# Side-chain swaps in a minibinder against a DUF2247 family protein

The target was a DUF2247 family protein from Bacillales.

Target sequence: MYKTEIITKNGFDCNWSTLFIGRQFNLISALEVTNYAVKYLENNPNANNELMLELAWEQEEVKVDNILESITSDSSSEDMKREYHKWLYSTVKETYSHSSDEDIFEEIENIFSIFNTPENMYDFFRKVSDAFYYPHDSKNTIKELVEEFLETEKELIFK

Starting binder sequence: MMTKKEAIDKLKDLLRQAVKAKENGDPSFSDILSQAEDVFDEHLKGKDPLVDALFDKVIENKDNAKLFQRAVYYLIVNVQDRVLNN

Folding the sequences together gives this model.
Amino acid sequence: MYKTEIITKNGFDCNWSTLFIGRQFNLISALEVTNYAVKYLENNPNANNELMLELAWEQEEVKVDNILESITSDSSSEDMKREYHKWLYSTVKETYSHSSDEDIFEEIENIFSIFNTPENMYDFFRKVSDAFYYPHDSKNTIKELVEEFLETEKELIFK
Amino acid sequence: MMTKKEAIDKLKDLLRQAVKAKENGDPSFSDILSQAEDVFDEHLKGKDPLVDALFDKVIENKDNAKLFQRAVYYLIVNVQDRVLNN
Repeated sequence: MYKTEIITKNGFDCNWSTLFIGRQFNLISALEVTNYAVKYLENNPNANNELMLELAWEQEEVKVDNILESITSDSSSEDMKREYHKWLYSTVKETYSHSSDEDIFEEIENIFSIFNTPENMYDFFRKVSDAFYYPHDSKNTIKELVEEFLETEKELIFK
Repeated sequence: MMTKKEAIDKLKDLLRQAVKAKENGDPSFSDILSQAEDVFDEHLKGKDPLVDALFDKVIENKDNAKLFQRAVYYLIVNVQDRVLNN
């Protein structure tokens, strides 16, 4: 599992919808959500939101997810898509930064699985797979393909 | 009456379910995979030689969860582009 720091270290805002998407893909623990709620209330002492107060004390994973869903219920589909792209960018970037050339394909396979084979990764994953199986026929290295993918995802976050 | 796109979407969904069922040792795996085979045979088989070969790889690897997942993923990322754009 990750920490929300992989989001913020890339300059992305981390908010309640970020946490919700992170939970939907099992990228962060329920404890990470609870810790975020505690920090939020410390920094916003006049917040009157009963759900955020409840979330700061909640220890059951299912209840944490239900409360977080309620907090984010007014978020638009477009806002949730942006938060999805923050996670996809940040997980691929983290993997790219730490994986060897030998391991990077398997790590990208793991990311593709985690996000439930998303269509916006099809072209990227196909090219990476082709470069892995047929490296002498490929125009680009896997690392070059990753860099290109990250630039595309960053544009979708800031569009 | 099912369009090519609808068949592709259904195949992808069934294969995602099959990957999860295989990972978890779920006894429904064989039924889910059989449904995927029916969709492929009825709507997609013969439309592209690479897609046919990739589906054969999926079936060949059904007894190994890791190899099955790899075969499924490679089929998933190729089937739509190959069938709808050619």

All structures and binding outcomes here were computed rather than measured.

## Candidate 1: Y73G

Our model suggested that Y73G severely hindered recognition of the target. Tyr73, in binder helix 4, had rested against target Phe112, Ser113, Thr117 and Phe125 and hydrogen-bonded to Ser113. With glycine, the binder could not be placed reliably. Removing the ring probably left this largely nonpolar patch uncovered, and glycine may also have loosened the helix.

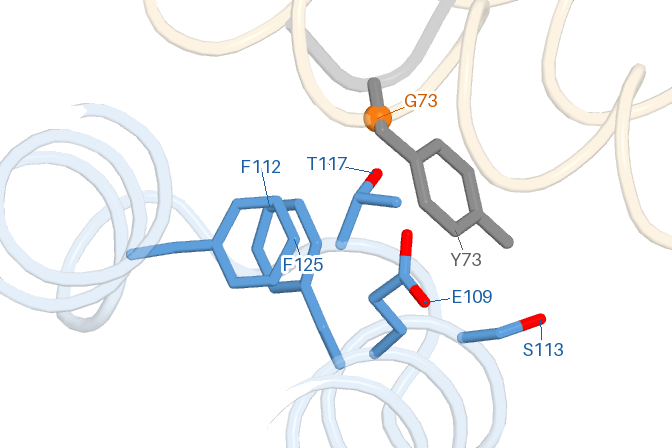
Y73G, with the old side chain in gray, the new residue in orange, and target residues including Phe112 and Phe125 in blue. Dashes in these pictures mark polar contacts in a single prediction; the description keeps to bonds found in a majority of the models.

## Candidate 2: Y73F

When Y73F was introduced, the predicted complex was tighter. Phenylalanine gave up the hydrogen bond but kept the ring's packing partners. Nearby, binder Arg70 gained contact with target Phe105, and binder Tyr74 with target Tyr133, so the benefit may have come from better seating of the helix. Y73F was carried forward.

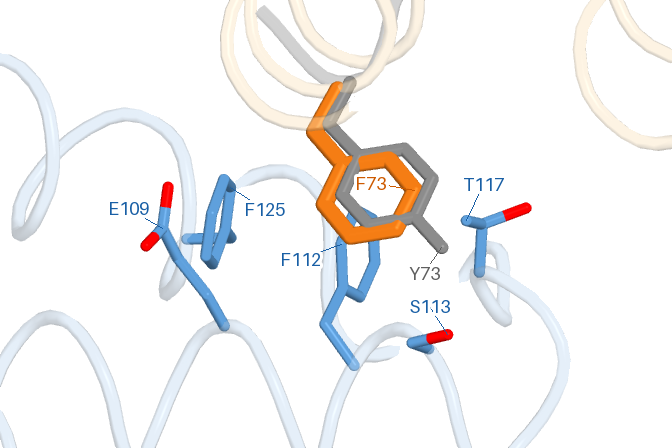
Y73F beside target Phe112, Ser113, Thr117 and Phe125.

## Candidate 3: R70I

Against the best design so far, the R70I variant lost heavily on predicted affinity. Arg70, in binder helix 4, had lain against target Phe105, Glu109 and Tyr133, forming a salt bridge with Glu109. Short, uncharged isoleucine kept only the packing against Glu109. The binder also shifted, and its Lys66 lost a salt bridge to target Glu106.

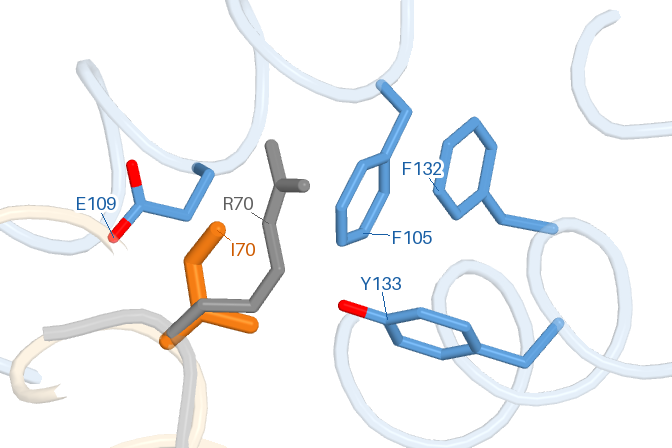
R70I beside target Phe105, Glu109 and Tyr133.

## Candidate 4: F73W

Incorporating F73W left predicted affinity about the same. Tryptophan met target Phe112, Ser113, Thr117 and Phe125, just as phenylalanine had. The patch apparently had room for a larger aromatic group without rewarding it, and the binder kept Phe73.

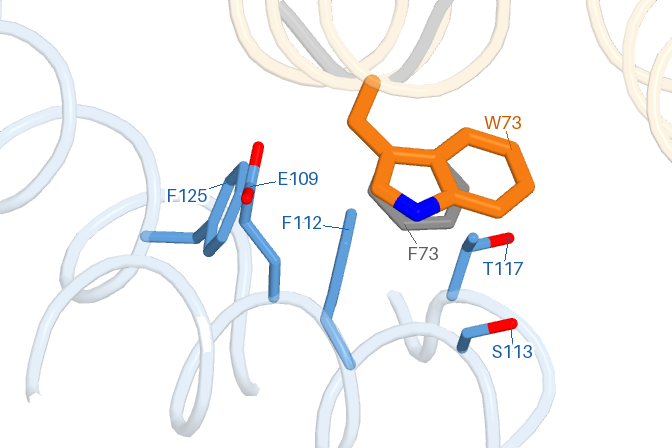
F73W among target Phe112, Ser113, Thr117 and Phe125.

## Candidate 5: F73D

Our model suggested that F73D greatly impaired recognition. Aspartate still touched target Phe112 and Phe125 but no longer Ser113 or Thr117, and binder Lys66 lost its packing against target Glu106. Burying a carboxylate beside nonpolar rings probably cost hydration with little in return.

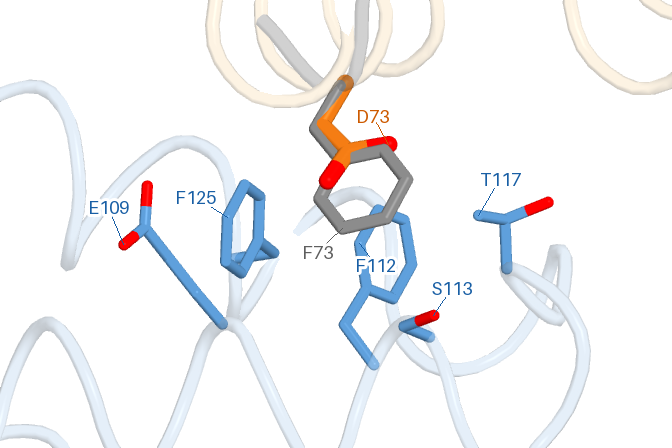
F73D near target Glu109, Phe112 and Phe125.

## Candidate 6: R16Y

With R16Y in place, the modelled complex was tighter. Arg16, in binder helix 1, had hydrogen-bonded to target Tyr122 and Thr117, including the latter's backbone. Tyrosine instead hydrogen-bonded to target Asn116 and settled against Asn116 and Thr117. A flat ring with a polar tip seemed to suit this loop, supplying both packing and hydrogen bonding. R16Y was kept alongside Y73F.

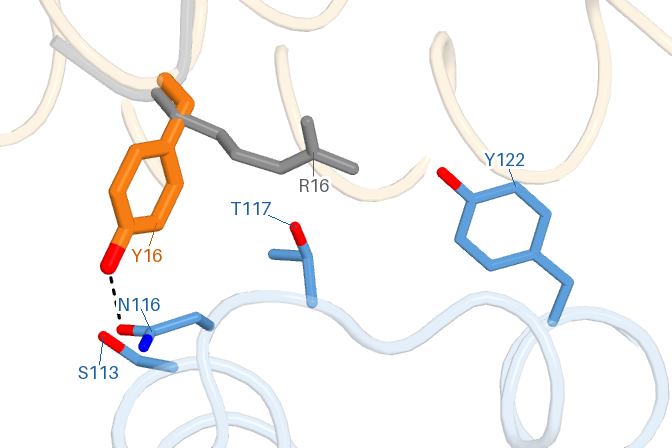
R16Y beside target Asn116, Thr117 and Tyr122.

## Candidate 7: Q69R

Against the best design so far, the Q69R variant won on predicted affinity. Gln69, in binder helix 4, had only grazed target Ser113. Arginine lay along target Glu109 and Ser113 and hydrogen-bonded to Asn110. Its length probably closed a gap, and its charge may have suited the acidic surroundings. Q69R joined the retained swaps.

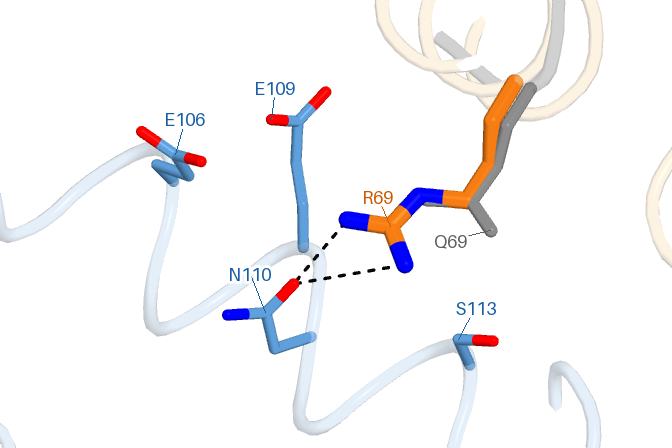
Q69R beside target Glu109, Asn110 and Ser113.

## Candidate 8: F73L

Incorporating F73L sharply reduced predicted affinity. Leucine kept target Phe112 and Phe125 and reached Glu109, but lost Ser113 and Thr117. New contacts from binder Tyr16 and Arg69 did not compensate. A branched nonpolar side chain seemed a poor substitute for a broad ring.

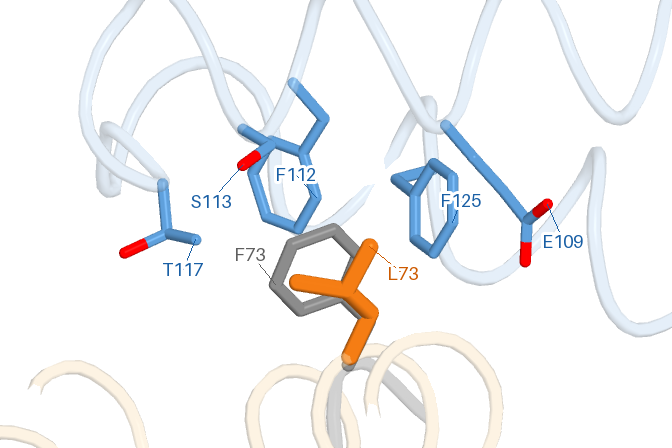
F73L among target Glu109, Phe112 and Phe125.

## Candidate 9: F73W

Our model suggested that F73W, now alongside binder Tyr16 and Arg69, left recognition essentially unchanged. Tryptophan preserved the ring's contacts, and both it and Arg69 gained hydrogen bonds to target Ser113. These brought no evident benefit, perhaps because they merely replaced bonds to water. Phe73 stayed.

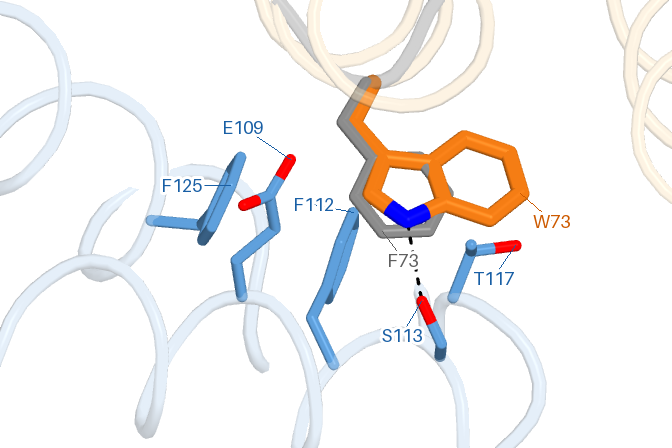
F73W beside target Phe112, Ser113 and Phe125.

## Candidate 10: I76K

When I76K was introduced, the predicted complex was far weaker. Ile76, in binder helix 4, had only brushed target Tyr122, yet lysine left the binder without a reliable placement. So light a contact did not explain the loss. The charge may have been unwelcome beside a nonpolar surface, or may have disturbed the binder's own packing.

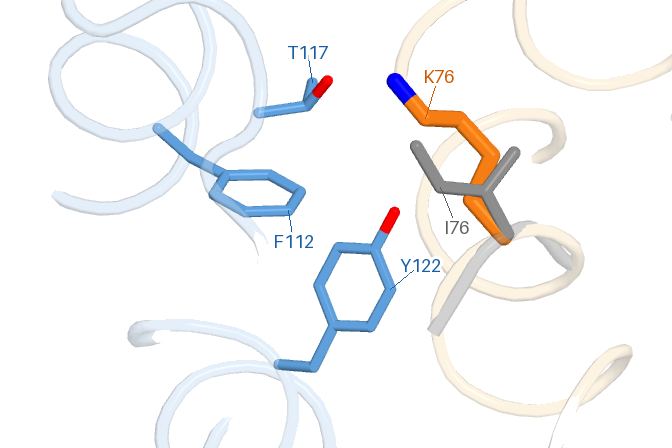
I76K, overlaid on the earlier design's pose, near target Phe112, Thr117 and Tyr122.

## Candidate 11: F73M

Compared with the best design so far, the F73M variant lost by a wide margin on predicted affinity. Methionine kept all the ring's partners and added target Glu109. However, binder Tyr16 lost its packing against target Thr117, as did binder Arg70 against target Phe132 and Tyr133. A flexible chain may have supported the surrounding interface less well than a rigid ring.

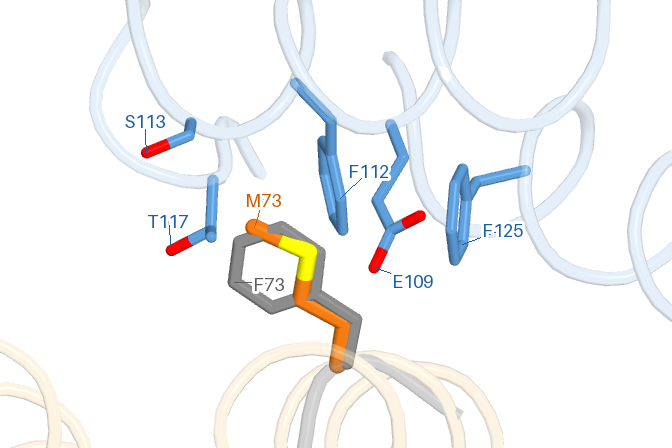
F73M among target Glu109, Phe112, Thr117 and Phe125.

## Candidate 12: R70I

Incorporating R70I, this time with binder Tyr16 and Arg69 present, again cut predicted affinity steeply. Isoleucine touched target Phe105 and Glu109 but lost Phe132, Tyr133 and the salt bridge, while Tyr16 lost packing against target Asn116. Arg69 formed its own salt bridge to Glu109 without rescuing the design, suggesting that Arg70 supplied reach as well as charge.

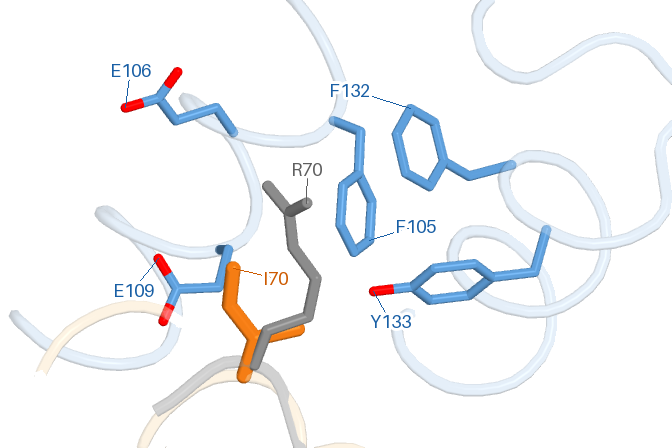
R70I beside target Phe105, Glu109, Phe132 and Tyr133.

## Candidate 13: F73Y

Our model suggested that the reversion F73Y hardly affected recognition. The hydrogen bond to target Ser113 returned, while binder Tyr16 lost contact with target Thr117. Phenylalanine's earlier advantage thus seemed to depend on the rest of the binder. Phe73 was retained.

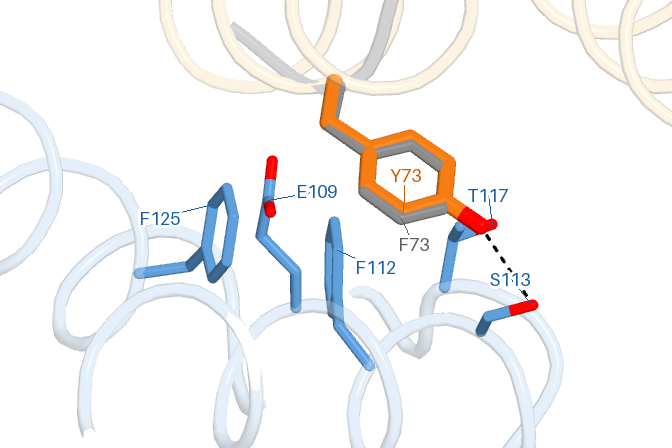
F73Y beside target Phe112, Ser113 and Thr117.

## Candidate 14: R69K

Once R69K was introduced, the modelled complex was much weaker. Lysine kept the charge but only skimmed target Asn110 and Ser113, losing the hydrogen bond and the packing against Glu109. Binder Arg70 also lost target Phe132, and gains at binder Lys12 and Phe73 did not compensate. Arginine's longer reach and flat guanidinium group probably mattered here.

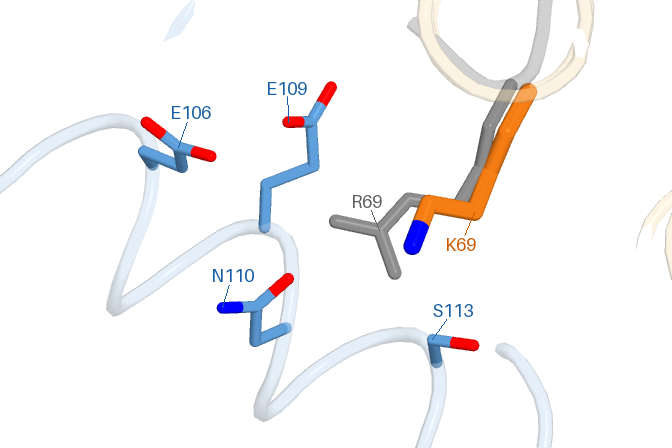
R69K near target Glu109, Asn110 and Ser113.

## Candidate 15: R70W

Against the best design so far, the R70W variant lost on predicted affinity. Tryptophan kept target Phe105 and Tyr133 and made hydrogen bonds with Ser129 and, through backbone, Glu109. It gave up the salt bridge and target Phe132, and binder Tyr74 lost Tyr133. Its broad ring may explain why it suffered less than isoleucine.

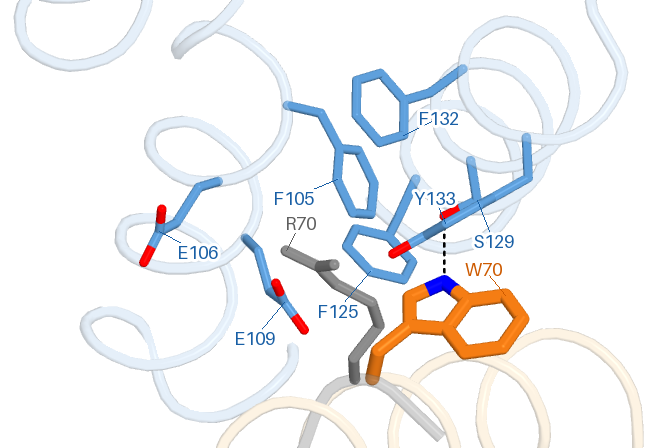
R70W among target Phe105, Glu109, Ser129 and Tyr133.

## Candidate 16: Y74F

Incorporating Y74F greatly reduced predicted affinity. Tyr74, in binder helix 4, had touched target Ser129 and Tyr133 and hydrogen-bonded to Asp130. Without its hydroxyl, the ring met target Phe105, Phe125 and Tyr133 instead. Binder Arg70 lost target Phe132 and Tyr133, and binder Asn78 lost target Arg126. The hydrogen bond probably held the ring in a position that suited its neighbors.

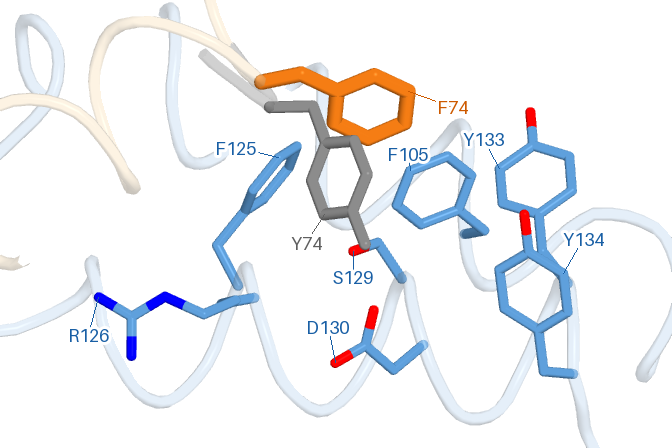
Y74F beside target Phe105, Phe125, Ser129, Asp130 and Tyr133.

## R16Y/Q69R/Y73F

The best design overall carried R16Y/Q69R/Y73F. It had a confidently modelled interface and was predicted to bind far better than the starting binder.

Final sequence: MMTKKEAIDKLKDLLYQAVKAKENGDPSFSDILSQAEDVFDEHLKGKDPLVDALFDKVIENKDNAKLFRRAVFYLIVNVQDRVLNN

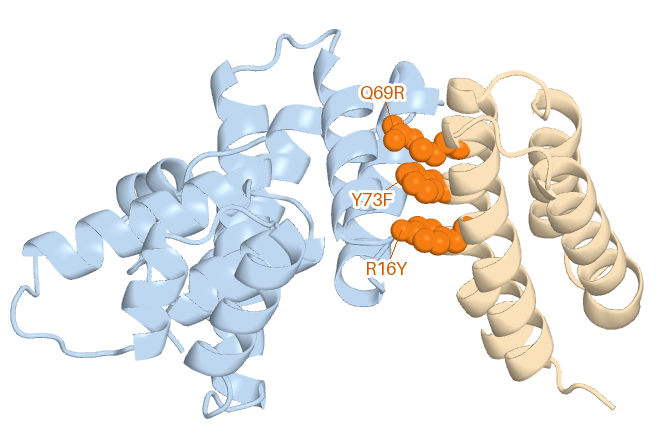
The final complex, with the target pale blue, the binder pale orange, and the R16Y/Q69R/Y73F side chains as orange spheres.

## What this target wants from a binder

The predictions favored an interface centered on binder helix 4. Position 73 needed an aromatic ring against target Phe112 and Phe125, with phenylalanine, tyrosine and tryptophan comparable in the final background. Position 74 favored tyrosine, whose hydroxyl reached target Asp130. Positions 69 and 70 favored arginine, combining packing with polar bonds to target Asn110 and Glu109, respectively. On helix 1, Tyr16 suited the target loop at Asn116 and Thr117.

Binder Lys12 and Lys66 paired with target Glu119 and Glu106, and binder Val77 nestled among target Phe112, Tyr122, Phe125 and Arg126, although no swap tested these positions.

The predictions disfavored glycine, aspartate, leucine or methionine at binder position 73, lysine at 69 or 76, isoleucine or tryptophan at 70, and phenylalanine at 74. Preserving charge or nonpolar character alone was often not enough: shape and the placement of polar groups appeared to matter too.